The binder covers a surface of an MGMT family protein from Gemmatimonas sp. where helices, strands and loops meet, with exposed isoleucines lying near lysines and arginines.

Target sequence: MSTRPAHPSTRSTRARSAVAKRDGAPAPHVKTLTDAKGSSYPPGRMLIASPLAVQDELASVPEGRVITAPQLRARLARRFGADYTCPITTGIFLRIVAEAALEEARAGEVPVWRVVSENGALLDKLPGGPERQAARLQAEGVAVVRRRSRWFVDDMEHVAMTG

Starting design, a 91-residue helical minibinder: MSEYESEDVQKLIDLFQKLVEKHEDLTPDEQKRFKAMKELVVEVIKSEDDDELIESAEDIAEEFFERVDLDEEDIDILIAFHEALAKIELQ

Co-folded model of the target and the binder:
């Protein structure tokens, strides 16, 4: 039995593979939003990225540095000529990227653990949880601390990406 | 009577039902969670001040969309969900 690369029609369980979801997602596109009272989305050109676009942007985050989710979204928006990037879909795409890297045995190559929240908090929903993310960051020399029940990067001014 | 007071709420309910029919490869547990999500979205819209229900609806919606192949229609529905929930939370 020869080894075959995964593709969208492969049956292994009833759940779709993360690689299939990453590769089959729509290309990045911009939605124009008009003024909506009470909306969390300001009017303007909002980027809907893709898992592949998120993965490609993470390649710019070197060992020993972190990027905040707002910084990641801002970089994506600049790349695609939008005013900002949808935070909800970007979070989902990041998790798809993380799961796809595990499926491909490339978890050490796709630096999803270097993404943190705006205030430096580690991300609850990455595979292995914030404890695994903390261990990955510590292995790269990034100091993390526990405050109450959450993990934080200790010195964001030193380790956060510029721009 | 007041359960479906806006076209936006009815539209979201209809789209949820269409999503179930569109994604035939959902497991029985996933189908149960989607049915619960539809019912929860209706309750969240009617409650207005229950932050715990709003958070639950957001989590279920995100979990569903992480489990299926995302096309542009699915992404539009996800955005519409969070927009509607954000409007309720800010009122």
């Amino acid at each position: 039995m020869s080894t075959r690369p995964a593709h969208p029609s492969t049956r292994s369980t009833r759940a779709r593979s993360a690689v299939a979801k990453r590769d089959g997602a729509p290309a990045p596109h911009v939605k124009t939003l008009t003024d909506a009272k009470g909306s969390s989305y300001p009017p303007g050109r909002m980027l809907i990225a893709s898992p592949l676009a998120v993965q490609d942007e993470l390649a710019s985050v070197p060992e020993g540095r972190v990027i905040t989710a707002p910084q990641l979204r801002a970089r994506l928006a600049r790349r695609f000529g939008a005013d900002y990037t949808c935070p909800i879909t970007t979070g989902i795409f990041l998790r798809i990227v993380a799961e796809a890297a595990l499926e491909e045995a490339r978890a050490g190559e796709v630096p999803v653990w270097r993404v943190v929240s705006e205030n430096g908090a580690l991300l609850d929903k990455l595979p292995g949880g914030p404890e695994r993310q903390a261990a990955r960051l510590q292995a790269e020399g990034v100091a993390v601390v526990r405050r109450r029940s959450r993990w934080f990067v200790d010195d964001m001014e030193h380790v956060a990406m510029t721009g | 009577m007041s359960e479906y007071e806006s076209e936006d709420v009815q539209k979201l309910i209809d789209l949820f039902q269409k999503l179930v029919e569109k994604h035939e490869d959902l497991t029985p547990d996933e189908q149960k969670r989607f049915k619960a999500m539809k019912e929860l979205v209706v309750e969240v819209i009617k409650s207005e001040d229950d932050d715990e229900l709003i958070e639950s609806a957001e989590d279920i919606a995100e979990e569903f969309f992480e489990r299926v192949d995302l096309d542009e229609e699915d992404i539009d529905i996800l955005i519409a969900f969070h927009e509607a929930l954000a409007k309720i939370e800010l009122q």

Nothing here is measured in the lab: structures and binding outcomes are all model predictions. Each trial mutates the binder, working from the best design so far.

What happens with E72Q+L78Y+E83L in helix 4, where Glu72 touches target Pro26 and His29, Leu78 meets target Ile88 and Ile92, and Glu83 contacts target Ser39 and Tyr41? The variant ranks far worse than the start and is dropped. It cannot be placed reliably on the target, and no single mutation can be blamed.

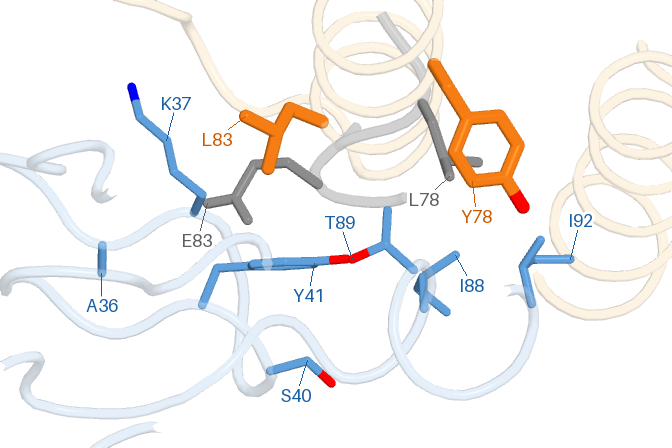
E83L and L78Y, with old side chains gray and new ones orange, are shown with target residues including Tyr41, Ile88 and Ile92 in blue. The close-ups each come from a single predicted structure, whose polar contacts are dashed; the text counts only contacts that most of the models share.

How does L78K fare, putting lysine where leucine rests against target Ile88 and Ile92? It is predicted to bind far worse and is discarded. No dependable pose emerges; burying a charge against these isoleucines is probably costly.

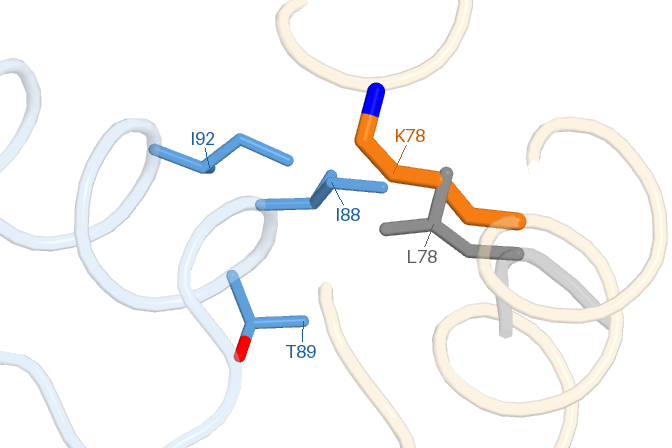
L78K is shown with target Ile88, Thr89 and Ile92.

Binder Glu62 in helix 3 touches target Ile92 and forms salt bridges with target Arg95 and Lys125. What follows from E62H+L78W+E83L, which also revisits two helix 4 contacts? The result is far inferior by the score, with an uncertain pose, so the start stays. Lost salt bridges, tryptophan's bulk or the missing hydrogen bond to target Ser39 could each contribute.

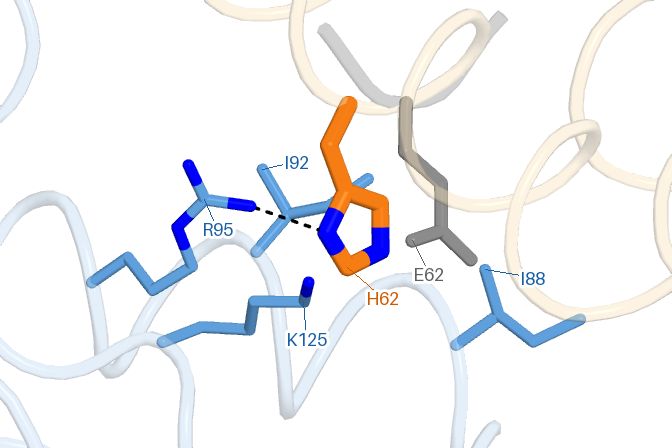
E62H appears with target Ile88, Ile92, Arg95 and Lys125.

What does V9A+E66V do, when Val9 in helix 1 has no lasting target contact and Glu66 in helix 3 pairs with target Arg95? It ranks better and becomes the best design so far. Val66 keeps a backbone hydrogen bond to target Lys21 and lies against target Ile92 and Arg95, while binder Glu63 and Glu30 gain salt bridges to target Arg95 and Arg16, respectively. Valine plausibly suits this partly nonpolar spot, though its effect is not separated from V9A.

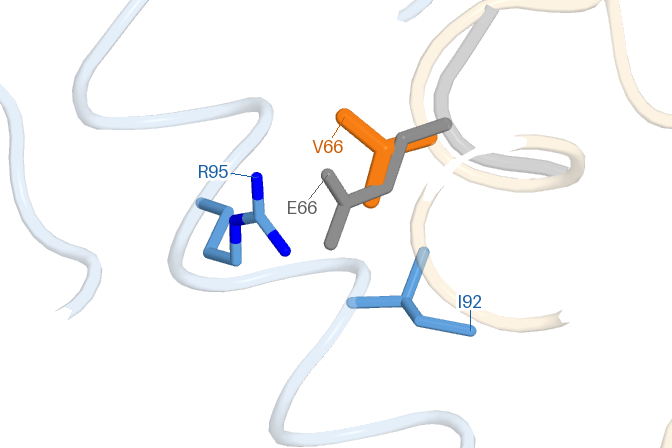
E66V is drawn beside target Ile92 and Arg95.

In helix 4, binder Leu78 covers target Ile88 and Ile92, and binder Ala86 grazes target Ser40. What comes of L78E+A86V? This is expected to be a far weaker binder and is set aside. Its placement is unreliable, but charge in a nonpolar patch is again a likely cause.

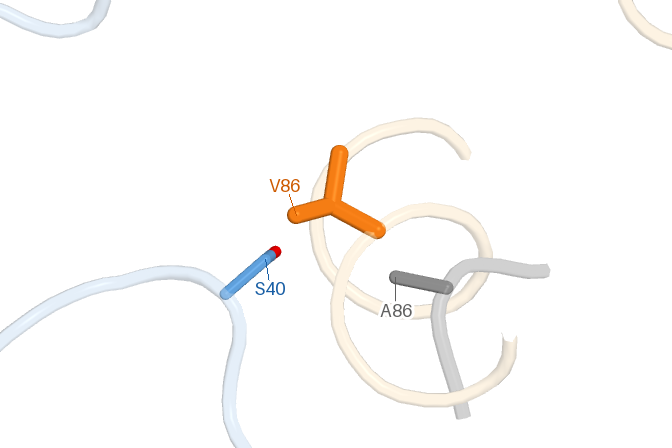
A86V, overlaid on the earlier design's pose, is shown with target Ser40.

How about E63D+D69I+E72K, where Glu63 pairs with target Arg95, the loop's Asp69 pairs with target Arg16, and Glu72 touches target Pro26 and His29? The trio is superior by the score and is carried forward. Asp63 bridges to both Arg95 and Lys125 of the target, Ile69 brushes target Lys21, Ile92 and Ile96, and Lys72 keeps its neighbours. Binder His23 also gains a hydrogen bond to target Arg16. Better charge pairing may help, but the mutations are not tested individually.

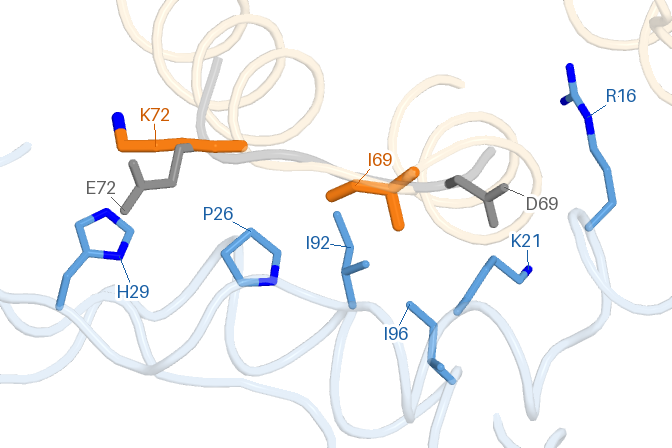
D69I and E72K appear with target Arg16, Lys21, Pro26, His29, Ile92 and Ile96.

What is the effect of D63E+V66E+L70M, given that Asp63 pairs with target Arg95 and Lys125, Val66 meets target Ile92 and Arg95, and the loop's Leu70 leans on target Lys21? The design ranks worse and is not kept. Glu63 has no steady partner, Glu66 takes up a salt bridge with target Arg95, and Met70 touches target Ala15. The two glutamates may compete for one arginine, although Met70 could also matter.

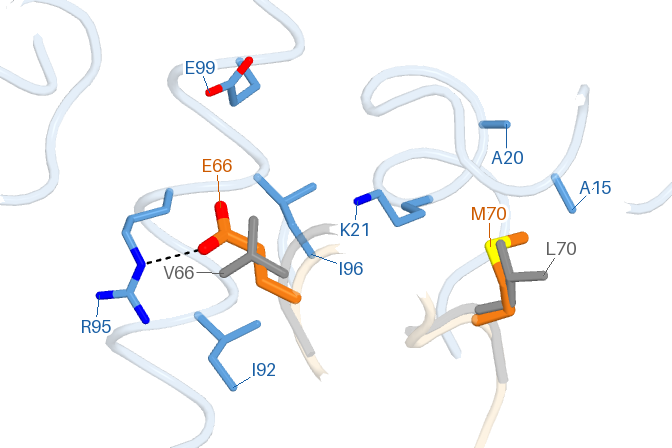
V66E and L70M are shown with target residues including Ala15, Lys21, Ile92 and Arg95.

Binder Glu83 hydrogen-bonds to target Ser39 and touches target Tyr41. Where does E83I rank? About level with the best design so far, which stays. Ile83 contacts target Lys37 and Tyr41, and binder His82 gains a hydrogen bond to that tyrosine, perhaps offsetting the lost bond.

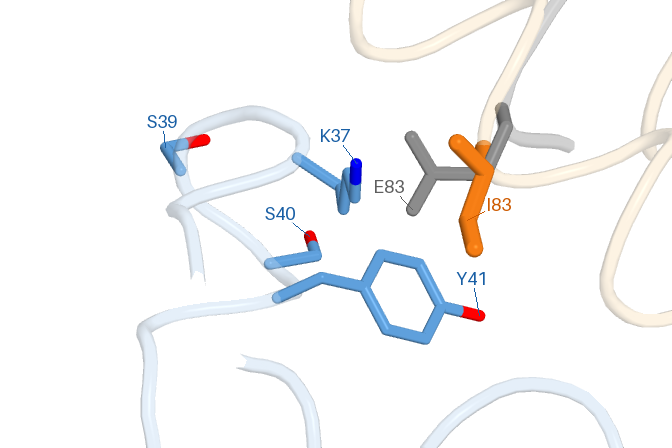
E83I is drawn with target Lys37, Ser39, Ser40 and Tyr41.

What if L70S replaces the loop leucine lying against target Lys21? The variant is predicted to bind better and is adopted. Ser70 only skims target Gly24, Ala25 and Pro26. Elsewhere, binder Asp25 replaces His23 in hydrogen bonding to target Arg16, binder Glu83 bonds to target Ser40, and binder Lys87 reaches target Gly38. Serine's own contacts explain little; a small polar residue may let the loop and helix 4 settle differently.

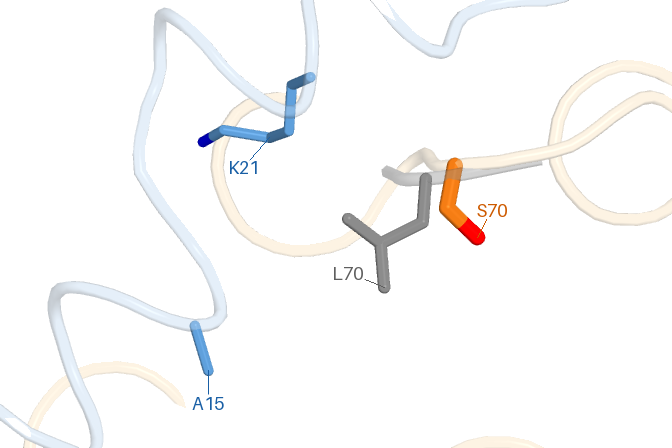
L70S appears with target Ala15 and Lys21.

How does V68L+E83I perform, with Val68 in helix 3 just reaching target Arg16 and Glu83 now bonded to target Ser39 and Ser40? It is inferior by the score and is dropped. Leu68 makes no persistent target contact, Ile83 meets target Lys37 and Tyr41, and binder Lys87 leaves target Gly38. This trial alone cannot apportion the loss.

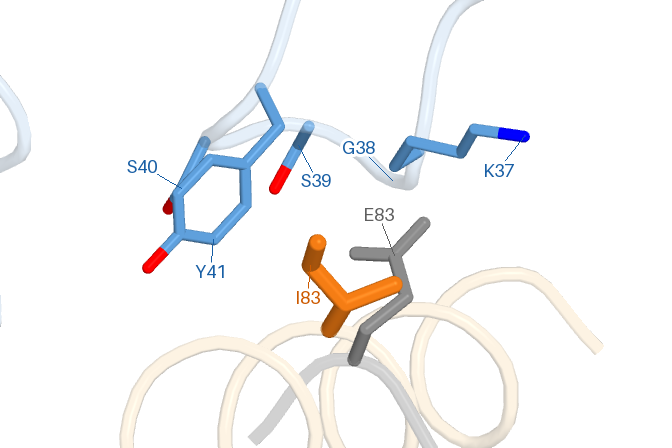
E83I is shown with target Lys37 through Tyr41.

And E83I alone on this same design, replacing the glutamate bonded to those two serines? Predicted binding is essentially unchanged, so Glu83 stays. Isoleucine again trades hydrogen bonds for contact with target Lys37 and Tyr41. The comparison implicates V68L in the previous loss, for reasons the contacts do not reveal.

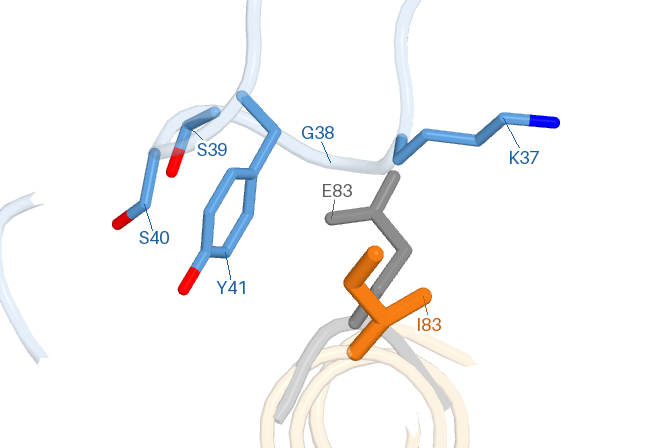
E83I is drawn beside the target loop from Lys37 to Tyr41.

Binder His82 in helix 4 sits against target Ile88. What does H82M bring? A weaker binder is expected, and histidine is retained. Met82 touches target Tyr41, Cys86 and Ile88, but binder Glu83 loses its bond to target Ser39, binder Asp25 its bond to target Arg16, and binder Ile79 its contact with target Thr89. Wider local contact apparently fails to repay these disturbances.

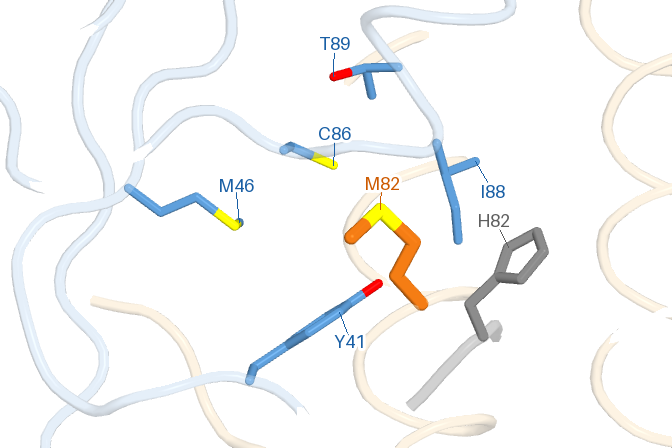
H82M appears with target Tyr41, Met46, Cys86, Ile88 and Thr89.

Binder Pro28 in helix 2 has no regular target partner, while binder Arg67 in helix 3 makes a backbone hydrogen bond to target Lys21 and pairs with target Glu99, close to target Arg95. How does P28E+R67S compare? It ranks about the same and is not adopted. Glu28 remains without a partner, and Ser67 lightly touches target Lys21. Relief from charge repulsion may balance the lost bonds.

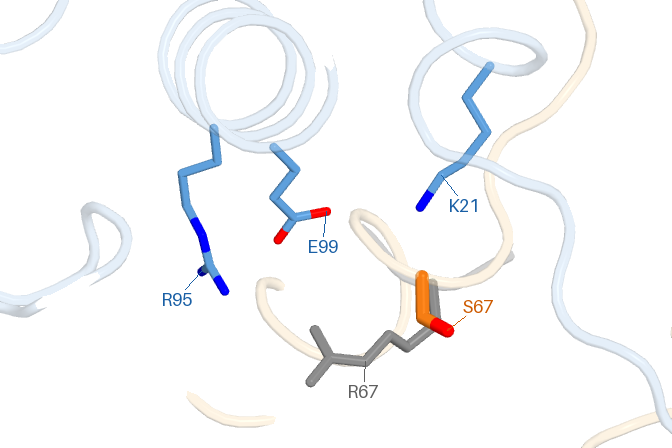
R67S is shown with target Lys21, Arg95 and Glu99.

What results from E62K+V68L+E83I, where Glu62 touches target Ile92 and pairs with target Arg95, Val68 grazes target Arg16, and Glu83 bonds to the target serines? The variant is predicted to bind far worse and is rejected. Lys62 lies against target Ile88 and Ile92 without a salt bridge, and binder Asp59 loses its bridge to target Lys125. Leu68 meets target Arg14, and Ile83 target Lys37 and Tyr41. Since V68L+E83I costs less by itself, the charge reversal probably deepens the loss.

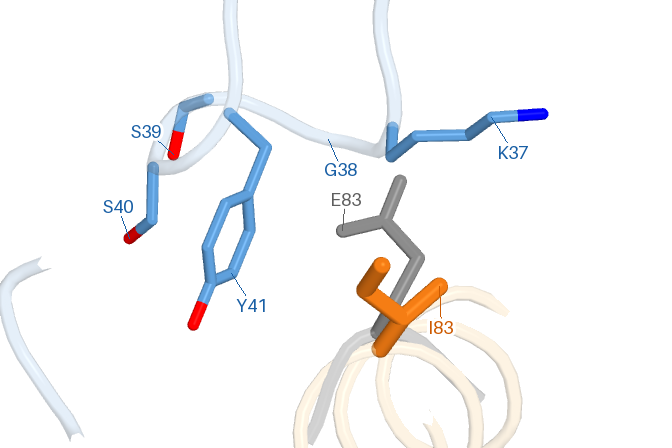
E83I appears alongside target Lys37, Gly38, Ser39, Ser40 and Tyr41.

What about L78T+L90F in helix 4, where Leu78 nestles among target Ile88, Thr89 and Ile92, and Leu90 touches target Gly38? The pair ranks far worse and is discarded, with no trustworthy pose. Threonine may be too small and polar for the patch, though phenylalanine could share the blame.

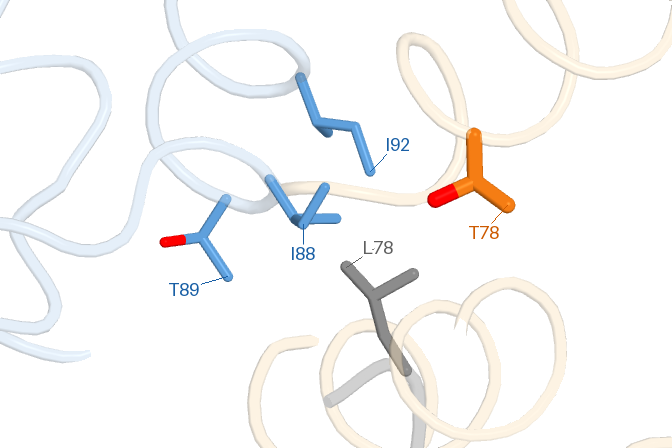
L78T, overlaid on the earlier design's pose, is shown with target Ile88, Thr89 and Ile92.

The overall best design carries V9A+E63D+E66V+D69I+L70S+E72K. It ranks far better than the start, and its interface is predicted with confidence.

Final sequence: MSEYESEDAQKLIDLFQKLVEKHEDLTPDEQKRFKAMKELVVEVIKSEDDDELIESAEDIAEDFFVRVISDKEDIDILIAFHEALAKIELQ

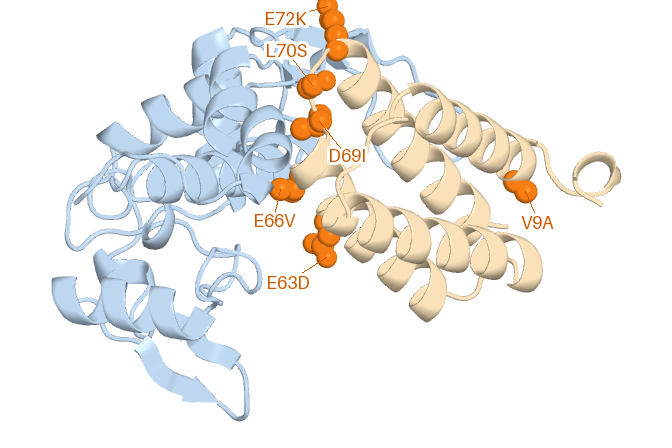
The final complex shows the target in pale blue and the binder in pale orange, with side chains that differ from the start as orange spheres.

Against this target, the predictions favor a nonpolar face on helix 4, with binder Ile75, Leu78 and Ile79 covering target Ile48, Ile88, Thr89, Ile92 and Phe93. Beside it, they favor acids at binder positions 59, 62 and 63, facing target Arg95 and Lys125. Serine is preferred to leucine at binder position 70, while binder Val66 and Ile69, both touching target Ile92, are supported only in combination with other mutations. Binder position 82 does better with histidine than methionine, and 83 accepts glutamate or isoleucine. The predictions argue against lysine at 62, leucine at 68 and, above all, replacing binder Leu78: every variant that does so ranks far worse, although only lysine is tested there alone.